# Redesigning a nanobody against a Fusarium PA14 domain-containing protein

Target, a PA14 domain-containing protein from Fusarium (possibly one domain of it): MSSAQGFITSTQPGRFTATFNIDDGVYVFSGNVNPPTQPFQSNFATLEYNSVESLGGFQQFNGIIGSGNEVSFTFSDGTAIKGPLDIPVNPASQVSGTGSWSLS

Starting nanobody (VHH): QVQLVETGGGLVQAGGSLRLSCATSGFTFKILQAGWYRQAPGKERELVASILDDGGTLYADSVKGRFTISRDNAKNTISLEMNSLKPDDTAVYYCNIWIKGRGLTGNWGQGTQVTVSS

Folding the sequences together gives this model.
Amino acid sequence: MSSAQGFITSTQPGRFTATFNIDDGVYVFSGNVNPPTQPFQSNFATLEYNSVESLGGFQQFNGIIGSGNEVSFTFSDGTAIKGPLDIPVNPASQVSGTGSWSLS
Amino acid sequence: QVQLVETGGGLVQAGGSLRLSCATSGFTFKILQAGWYRQAPGKERELVASILDDGGTLYADSVKGRFTISRDNAKNTISLEMNSLKPDDTAVYYCNIWIKGRGLTGNWGQGTQVTVSS
Repeated sequence: MSSAQGFITSTQPGRFTATFNIDDGVYVFSGNVNPPTQPFQSNFATLEYNSVESLGGFQQFNGIIGSGNEVSFTFSDGTAIKGPLDIPVNPASQVSGTGSWSLS
Repeated sequence: QVQLVETGGGLVQAGGSLRLSCATSGFTFKILQAGWYRQAPGKERELVASILDDGGTLYADSVKGRFTISRDNAKNTISLEMNSLKPDDTAVYYCNIWIKGRGLTGNWGQGTQVTVSS
């Protein structure tokens, strides 16, 4: 299990991106959440992953936004993204969704 | 090595406007995200606004509709236009950036003081 640092940002209801620096590459997860949430951000997010090969393609996830002033997404392959929220989200929301990784 | 210099603060009457500027230097990689933060006396630093490299923005509820964040990639500057200022906006304002391949800079320099009188 490896770890990387990044940030999570949602500037449109129901959508977010999570961006992580790994070596010389930037891995971006673009996801949609259900139900839609208010905008949120985490500048000190952590990605936990098995290998960079698992950071590809379509993924499903469950998440919690706002609980303990944190955001957390757990992917079906065991990949996890989490971090403290820079702006409070109240009430906390349980979400699920889908998205895909890309390498920039 | 990475340097962030905030300017544009000052004393202004309630209802007035200011434009803050953040000059960045000391790196060659792309800025992926930039943000303005503020810290009032006796309070913790809070996010005010952020902007992504694709232009998407996010604002704290307390400043929505009054503040506008922007960036000029050619000049490596991040700006915060502040309108309809309130006494509660009084704080030291800081910028920070997330650099491709390097991450968030932890350098919270001197900042720029904004004081809004009633």

The site lay mostly on the target's strands. Binder L32, Q33, L52 and W98 surrounded the ring of target F7. Beside this nonpolar cluster, binder Q33 and Y37 hydrogen-bonded to target N43, and binder S50 to target Q41. Binder L47 and L58 rested against the target loop carrying I87, while CDR3 reached target N21, V26 and F44.

Residues are numbered sequentially along each chain, and every change was made in the binder. All structures and effects on binding here were computed, so they are plausible estimates rather than measurements. Each mutant was compared with its parent sequence, the best design up to that point.

## 1. K100->R

The K100->R substitution was predicted to enhance affinity for the target. Lysine at this CDR3 position had lain against target V26. Arginine kept that contact and added a hydrogen bond to the backbone of target S104, probably because its guanidinium group reaches farther and offers more donors. Binder W98 also gained a hydrogen bond to target N43. R100 was carried forward.

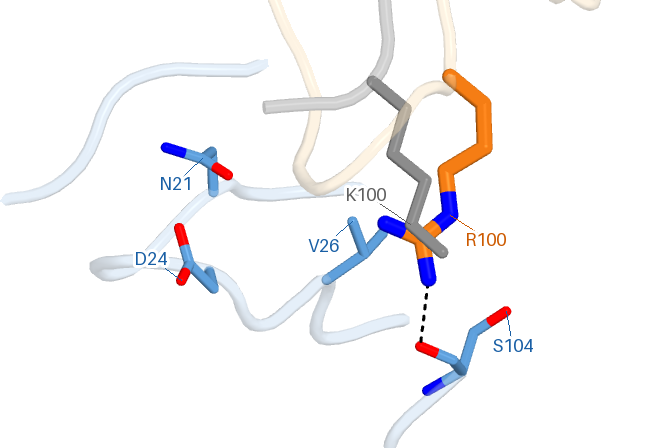
K100->R, with the old side chain in gray, the new one in orange, and target N21, D24, V26 and S104 in blue. Dashes in these pictures mark polar contacts in a single prediction; some don't hold up in repeat predictions, and the text doesn't count them.

## 2. S50->L, L58->K, L104->A

With S50->L, L58->K and L104->A made, the parent sequence was expected to remain by far the better binder. In the parent, S50 had hydrogen-bonded to target Q41, L58 had leaned on the same residue, and L104 had covered target F20 and N21. The mutant could not be placed reliably. The lost hydroxyl, the added charge or the smaller nonpolar surface could each have contributed.

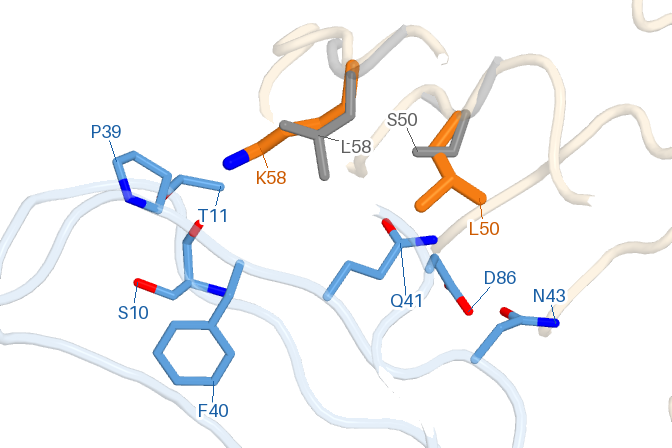
L58->K and S50->L overlaid on the parent pose, near target P39, F40, Q41 and N43.

## 3. L52->F

The L52->F mutant was compared with the parent sequence, and its predicted binding was far worse. Leucine in CDR2 had sat against target T9, and no dependable binding arrangement emerged with phenylalanine. The larger, rigid ring may have been hard to accommodate in this particular parent.

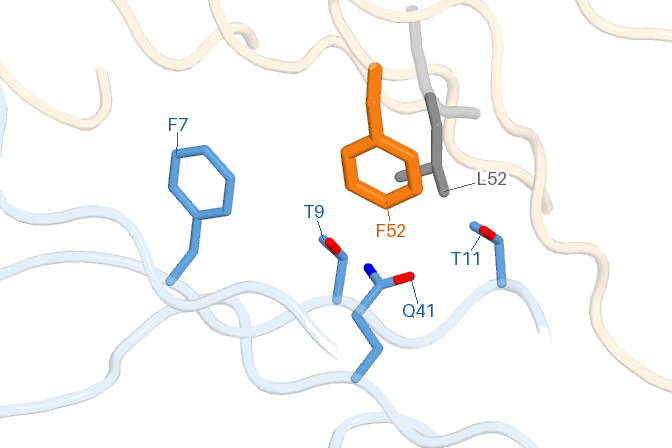
L52->F beside target F7, T9, T11 and Q41.

## 4. W98->Q

After W98->Q, binding was expected to fall sharply relative to the parent sequence. The CDR3 tryptophan had covered target G6 and F7 while hydrogen-bonding to target N43, including its backbone. The mutant's position on the target was uncertain. Glutamine can form hydrogen bonds too, so the missing feature was plausibly the broad indole ring.

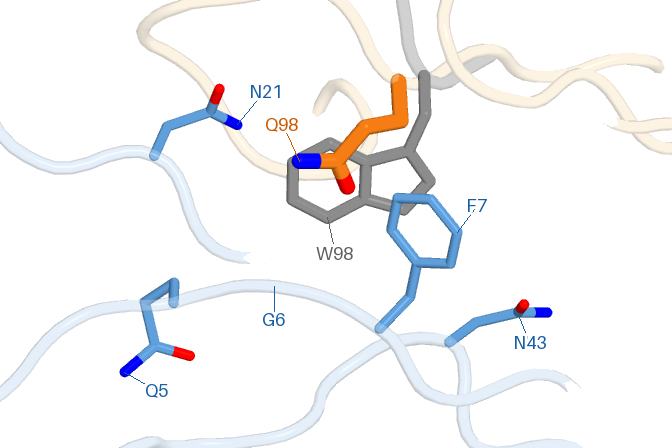
W98->Q beside target Q5, G6, F7, N21 and N43.

## 5. S50->F, N96->D, W98->M

Together, S50->F, N96->D and W98->M were predicted to reduce affinity greatly. The original residues had engaged target Q41 (from S50), N43 (from N96 and W98), and G6 and F7 (from W98). No convincing complex formed in the model. Bulk at 50, a charge in place of an amide at 96 and loss of the ring at 98 were all possible causes.

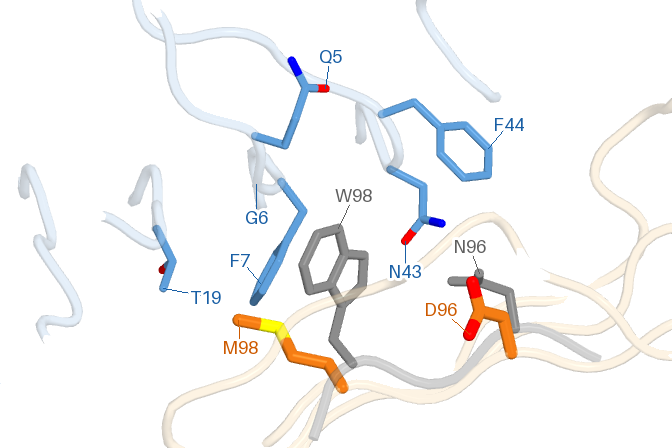
W98->M and N96->D overlaid on the parent pose, near target G6, F7, N43 and F44.

## 6. L32->V, L52->V, N96->R

Against a mutant carrying L32->V, L52->V and N96->R, the parent sequence was modelled as much the stronger binder. L32 had touched target F7, L52 had touched target T9, and N96 had hydrogen-bonded to target N43. The new contacts could not be established. The valines may have fallen short, or arginine may have crowded a space suited to a small amide.

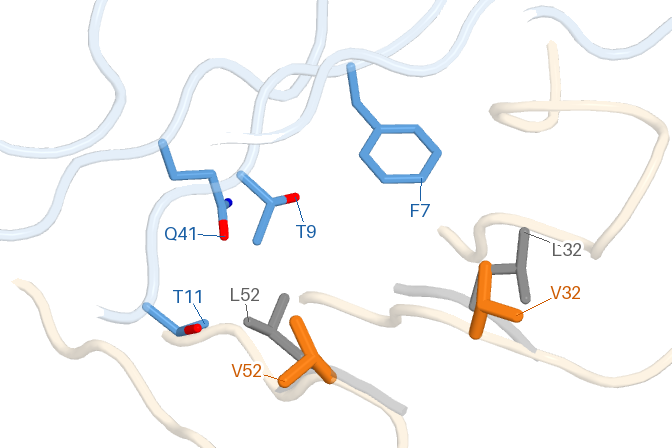
L52->V and L32->V overlaid on the parent pose, near target F7, T9, T11 and Q41.

## 7. Q33->L, D53->S, T57->P

The mutant with Q33->L, D53->S and T57->P was judged better than the parent sequence in predicted binding. In CDR1, L33 gave up glutamine's hydrogen bonds to target T9 and N43, stayed against target F7 and added packing with target Q41. In CDR2, position 53 made no lasting contact before or after, and P57 only grazed target T11.

Binder L52, W98 and L104 gained packing with target F7, N21 and N43 respectively, although W98 lost its hydrogen bonding to N43. A more continuous nonpolar surface around target F7 may have helped, but this mutant alone could not separate the changes. All three were carried forward.

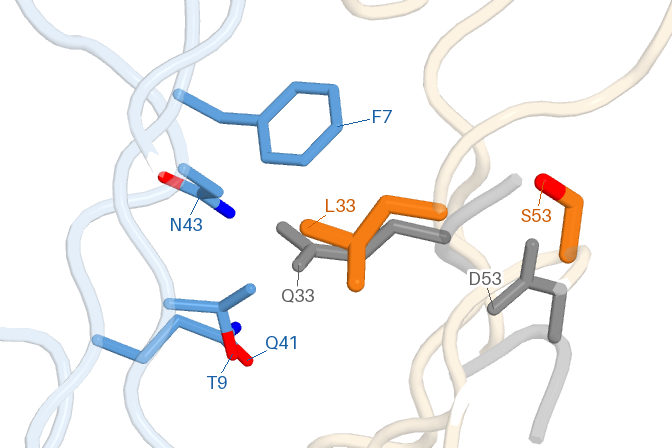
Q33->L and D53->S with target F7, T9, Q41 and N43.

## 8. W98->M, G101->S, R102->T

Once W98->M, G101->S and R102->T were introduced, binding was expected to drop steeply. W98 had spanned target G6, F7 and N21. The G101 backbone had hydrogen-bonded to that same asparagine, which R102 only brushed. The mutant had no trustworthy placement. Losing the indole would fit mutant 4, though replacing glycine could also have strained the loop.

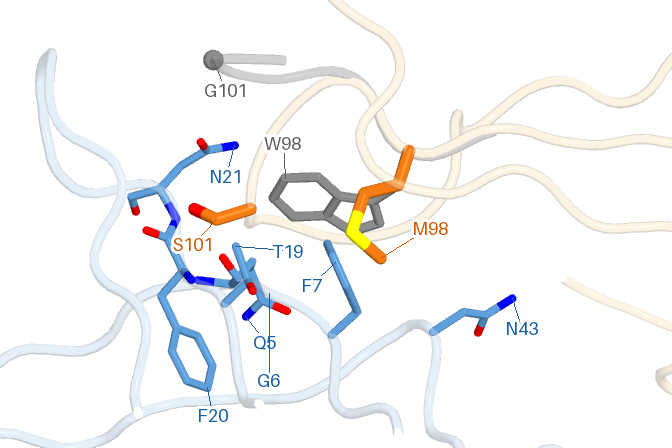
W98->M and G101->S overlaid on the parent pose, near target G6, F7, N21 and N43.

## 9. R100->N

The R100->N change was predicted to weaken affinity severely. Arginine had lain along target V26 and bonded to the backbone of target S104, whereas the asparagine mutant found no clear binding mode. Asparagine is uncharged and much shorter, and probably could not bridge the same distance.

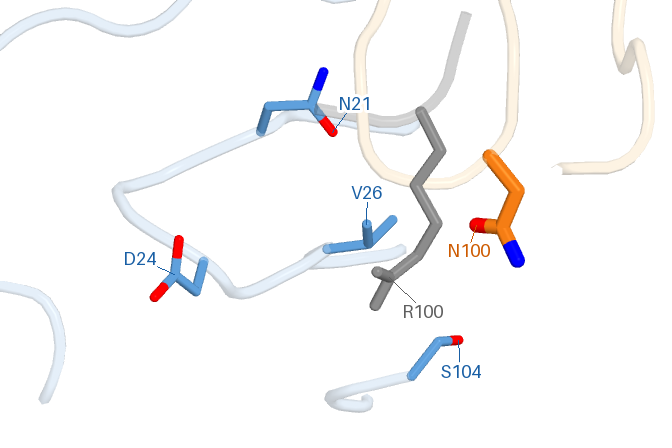
R100->N beside target N21, D24, V26 and S104.

## 10. L33->F, L52->F, L58->K

With L33->F, L52->F and L58->K in place, the parent sequence was expected to stay far ahead as a binder. L33 and L52 had shared target F7, and L58 had met target P39, F40 and I87. The modelled complex was too uncertain to read. The new rings may have competed for space, or lysine may have suited the nonpolar patch poorly.

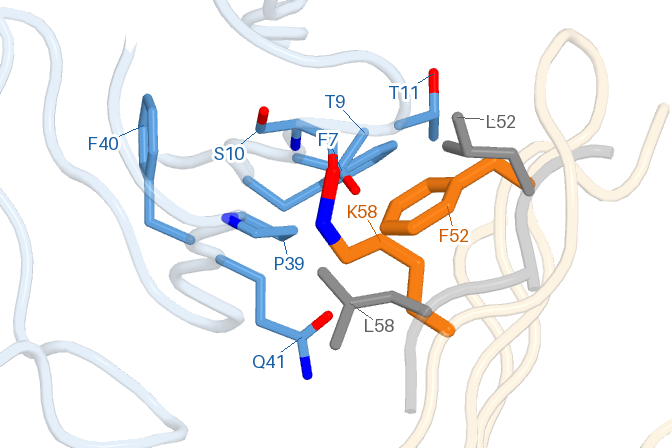
L58->K and L52->F with target F7, T9, P39, F40 and Q41.

## 11. S50->G, G103->D, L104->G

The S50->G, G103->D and L104->G mutant was set against the parent sequence, and its computed binding was much poorer. S50 had bonded to target Q41, G103 had skimmed target N21, and L104 had rested on target N43. No reliable fit was found. The new glycines removed contacting side chains and may have loosened the loops, while aspartate added charge near the interface.

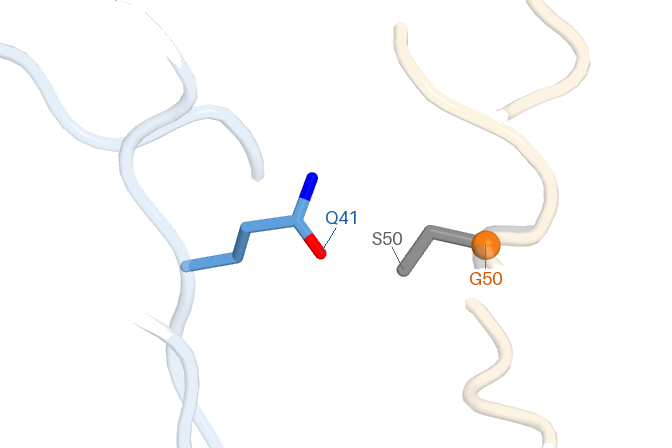
S50->G overlaid on the parent pose, beside target Q41.

## 12. S50->Q, L52->Q, W98->F

Following S50->Q, L52->Q and W98->F, binding was expected to decrease greatly. Q50 kept the hydrogen bond to target Q41 and added one to target N43, and F98 covered much the same residues as tryptophan. Q52 held target T9 but lost target F7. Binder L33 also left target Q41, and L58 left target P39 and F40. The added polar contacts apparently did not make up for poorer nonpolar packing, though no single change could be blamed.

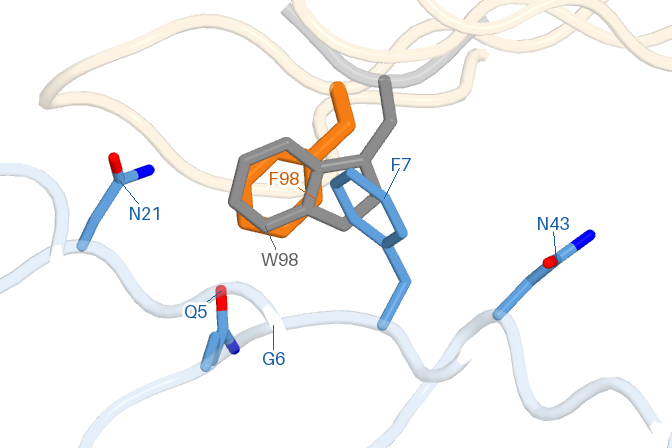
W98->F beside target Q5, G6, F7, N21 and N43.

## 13. L33->Q

The L33->Q reversion was predicted to cause a large loss of affinity. Glutamine still touched target F7 and regained its hydrogen bond to target N43, but leucine's packing with target Q41 was gone. Binder L104 moved from target N43 to F44. Because S53 and P57 stayed, this mutant isolated position 33. A polar amide there probably cost more to strip of water than its hydrogen bond returned.

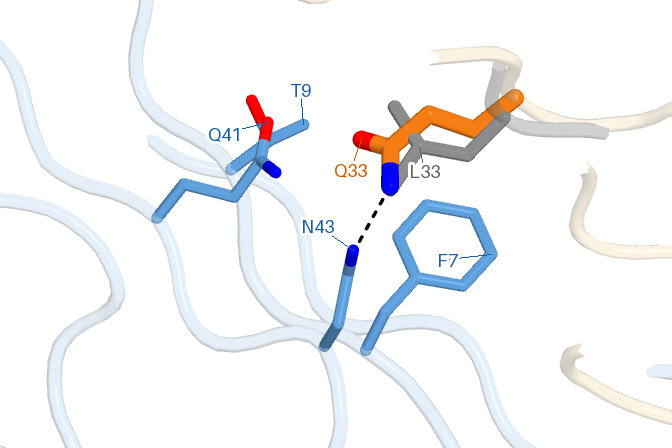
L33->Q beside target F7, T9, Q41 and N43.

## 14. R100->K

When R100->K was applied, the parent sequence was predicted to be the better binder by a wide margin. Lysine kept target V26 but lost the bond to the backbone of target S104. Binder L33 and L58 also lost touch with target Q41 and F40 respectively. As in mutant 1, positive charge alone seemed insufficient without arginine's reach and bonding geometry.

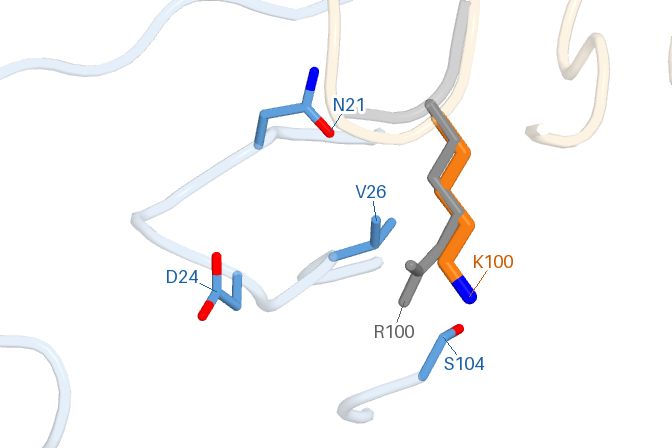
R100->K beside target N21, D24, V26 and S104.

## 15. L33->E, P57->N, R102->S

The mutant combining L33->E, P57->N and R102->S was judged far worse in modelled binding. L33 had nestled against target F7 and Q41, while P57 and R102 had made only glancing contact with target T11 and N21 respectively. The mutant's orientation was unresolved. Burying a carboxylate at 33 was a plausible cause, in line with mutant 13, but was not tested alone.

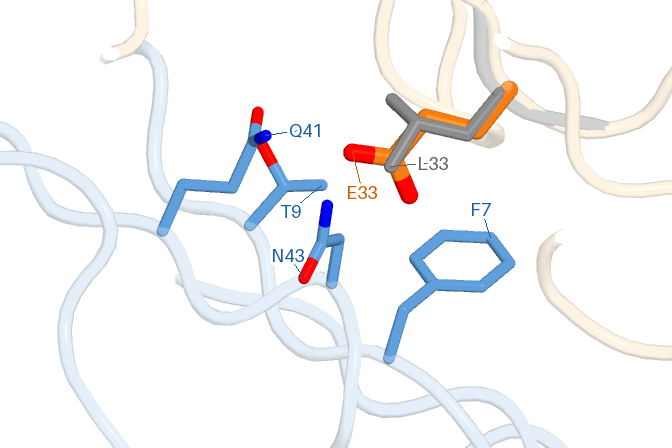
L33->E overlaid on the parent pose, near target F7, T9, Q41 and N43.

## 16. L52->V, R102->G, L104->Y

With L52->V, R102->G and L104->Y, binding was expected to fall far below that of the parent sequence. V52 scarcely reached target F7 and T9, where leucine had packed. Position 102 remained marginal at target N21, and Y104 lay on target F44 instead of N43. Binder W98 exchanged target N21 for Q5. Thinner coverage at 52 may have mattered, as may the rearranged CDR3 contacts.

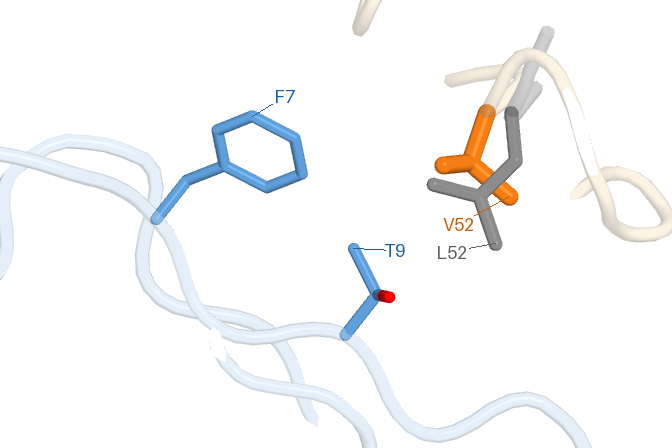
L52->V beside target F7 and T9.

## 17. L52->F, G55->S, G106->Q

The L52->F, G55->S and G106->Q changes were predicted to enhance affinity. F52 kept target F7 and T9 and extended to T11. Neither glycine had made a steady contact, but S55 now met target T11, and Q106 lay against target F44 and hydrogen-bonded to the backbone of target N43.

The binder shifted on the target. L33 gained target T9 and N43, and Y37 added packing with N43, while L58 lost target P39 and F40 and W98 lost target N21. Phenylalanine at 52 had fared badly in mutants 3 and 10, so its fit probably depended on the surrounding residues and the new pose. All three changes were carried forward.

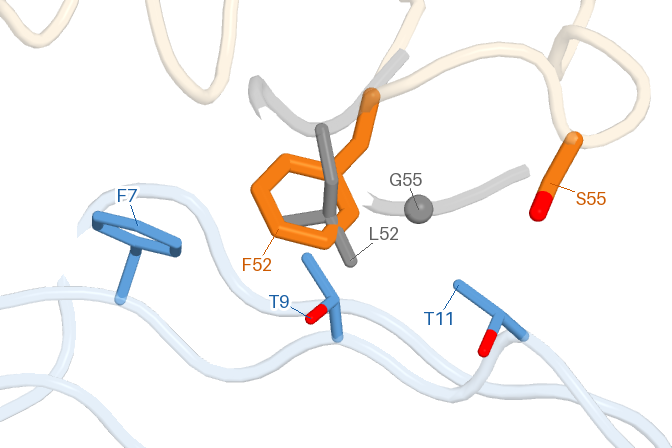
L52->F and G55->S with target F7, T9 and T11.

## 18. L33->Q, S55->G, R100->K

After the reversions L33->Q, S55->G and R100->K, the parent sequence was expected to remain much the better binder. Q33 kept target F7 and bonded to target Q41, but lost leucine's packing with target T9, Q41 and N43. G55 hardly reached target T11, and K100 kept target V26 without arginine's bonds to target S104. The result agreed with mutants 13 and 14 and left the role of S55 open.

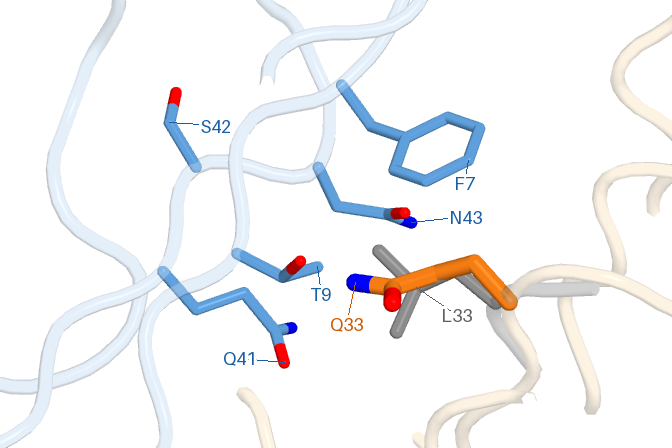
L33->Q beside target F7, T9, Q41, S42 and N43.

## 19. N96->Y, W98->L, L104->M

The N96->Y, W98->L and L104->M mutant was weighed against the parent sequence, and its predicted binding was far weaker. N96 and W98 had both hydrogen-bonded to target N43, W98 had covered target Q5, G6 and F7, and L104 had contacted target F7, T19 and N21. No credible complex emerged. Leucine lacks the indole's area and donor, and tyrosine may have been too large at 96, but the effects were inseparable.

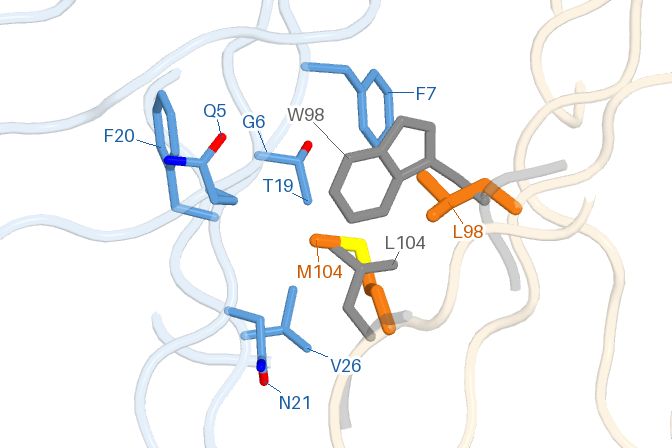
L104->M and W98->L with target Q5, G6, F7, T19 and N21.

## The final design and what the target favored

The best design overall was mutant 17: QVQLVETGGGLVQAGGSLRLSCATSGFTFKILLAGWYRQAPGKERELVASIFSDSGPLYADSVKGRFTISRDNAKNTISLEMNSLKPDDTAVYYCNIWIRGRGLTQNWGQGTQVTVSS

It carried Q33->L, L52->F, D53->S, G55->S, T57->P, K100->R and G106->Q. It was predicted to bind far better than the starting nanobody, and its interface was modelled with confidence.

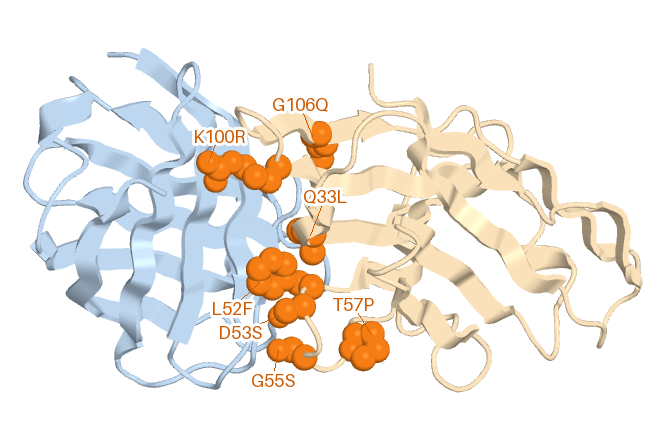
The final complex, with the target in pale blue, the binder in pale orange and the side chains that differ from the start as orange spheres.

The predictions favored a nonpolar cluster around target F7, built from binder L32, L33, F52, W98 and L104. Single changes supported leucine over glutamine at 33 and tryptophan over glutamine at 98. They also supported arginine at 100, which reached target S104 where lysine did not. Position 52 appeared to need a sizeable nonpolar side chain, with phenylalanine succeeding only in the shifted complex that included S55 and Q106.

Beside that cluster, the favored design met target Q41 with the small hydroxyl side chain of S50, and target N43 with hydrogen bonds from Y37, N96, W98 and Q106. Binder L47 and L58 covered target I87, and W108 lay against target F44. Apart from W98, none of these was changed alone, so their individual importance was less certain.

The predictions argued against polar or charged residues at 33, shorter side chains at 100 and replacing W98. More tentatively, they disfavored valine or glutamine at 52, lysine at 58 and bulky residues at 50 or 96. Extra hydrogen bonds did not improve predicted binding when they came at the expense of packing around target F7.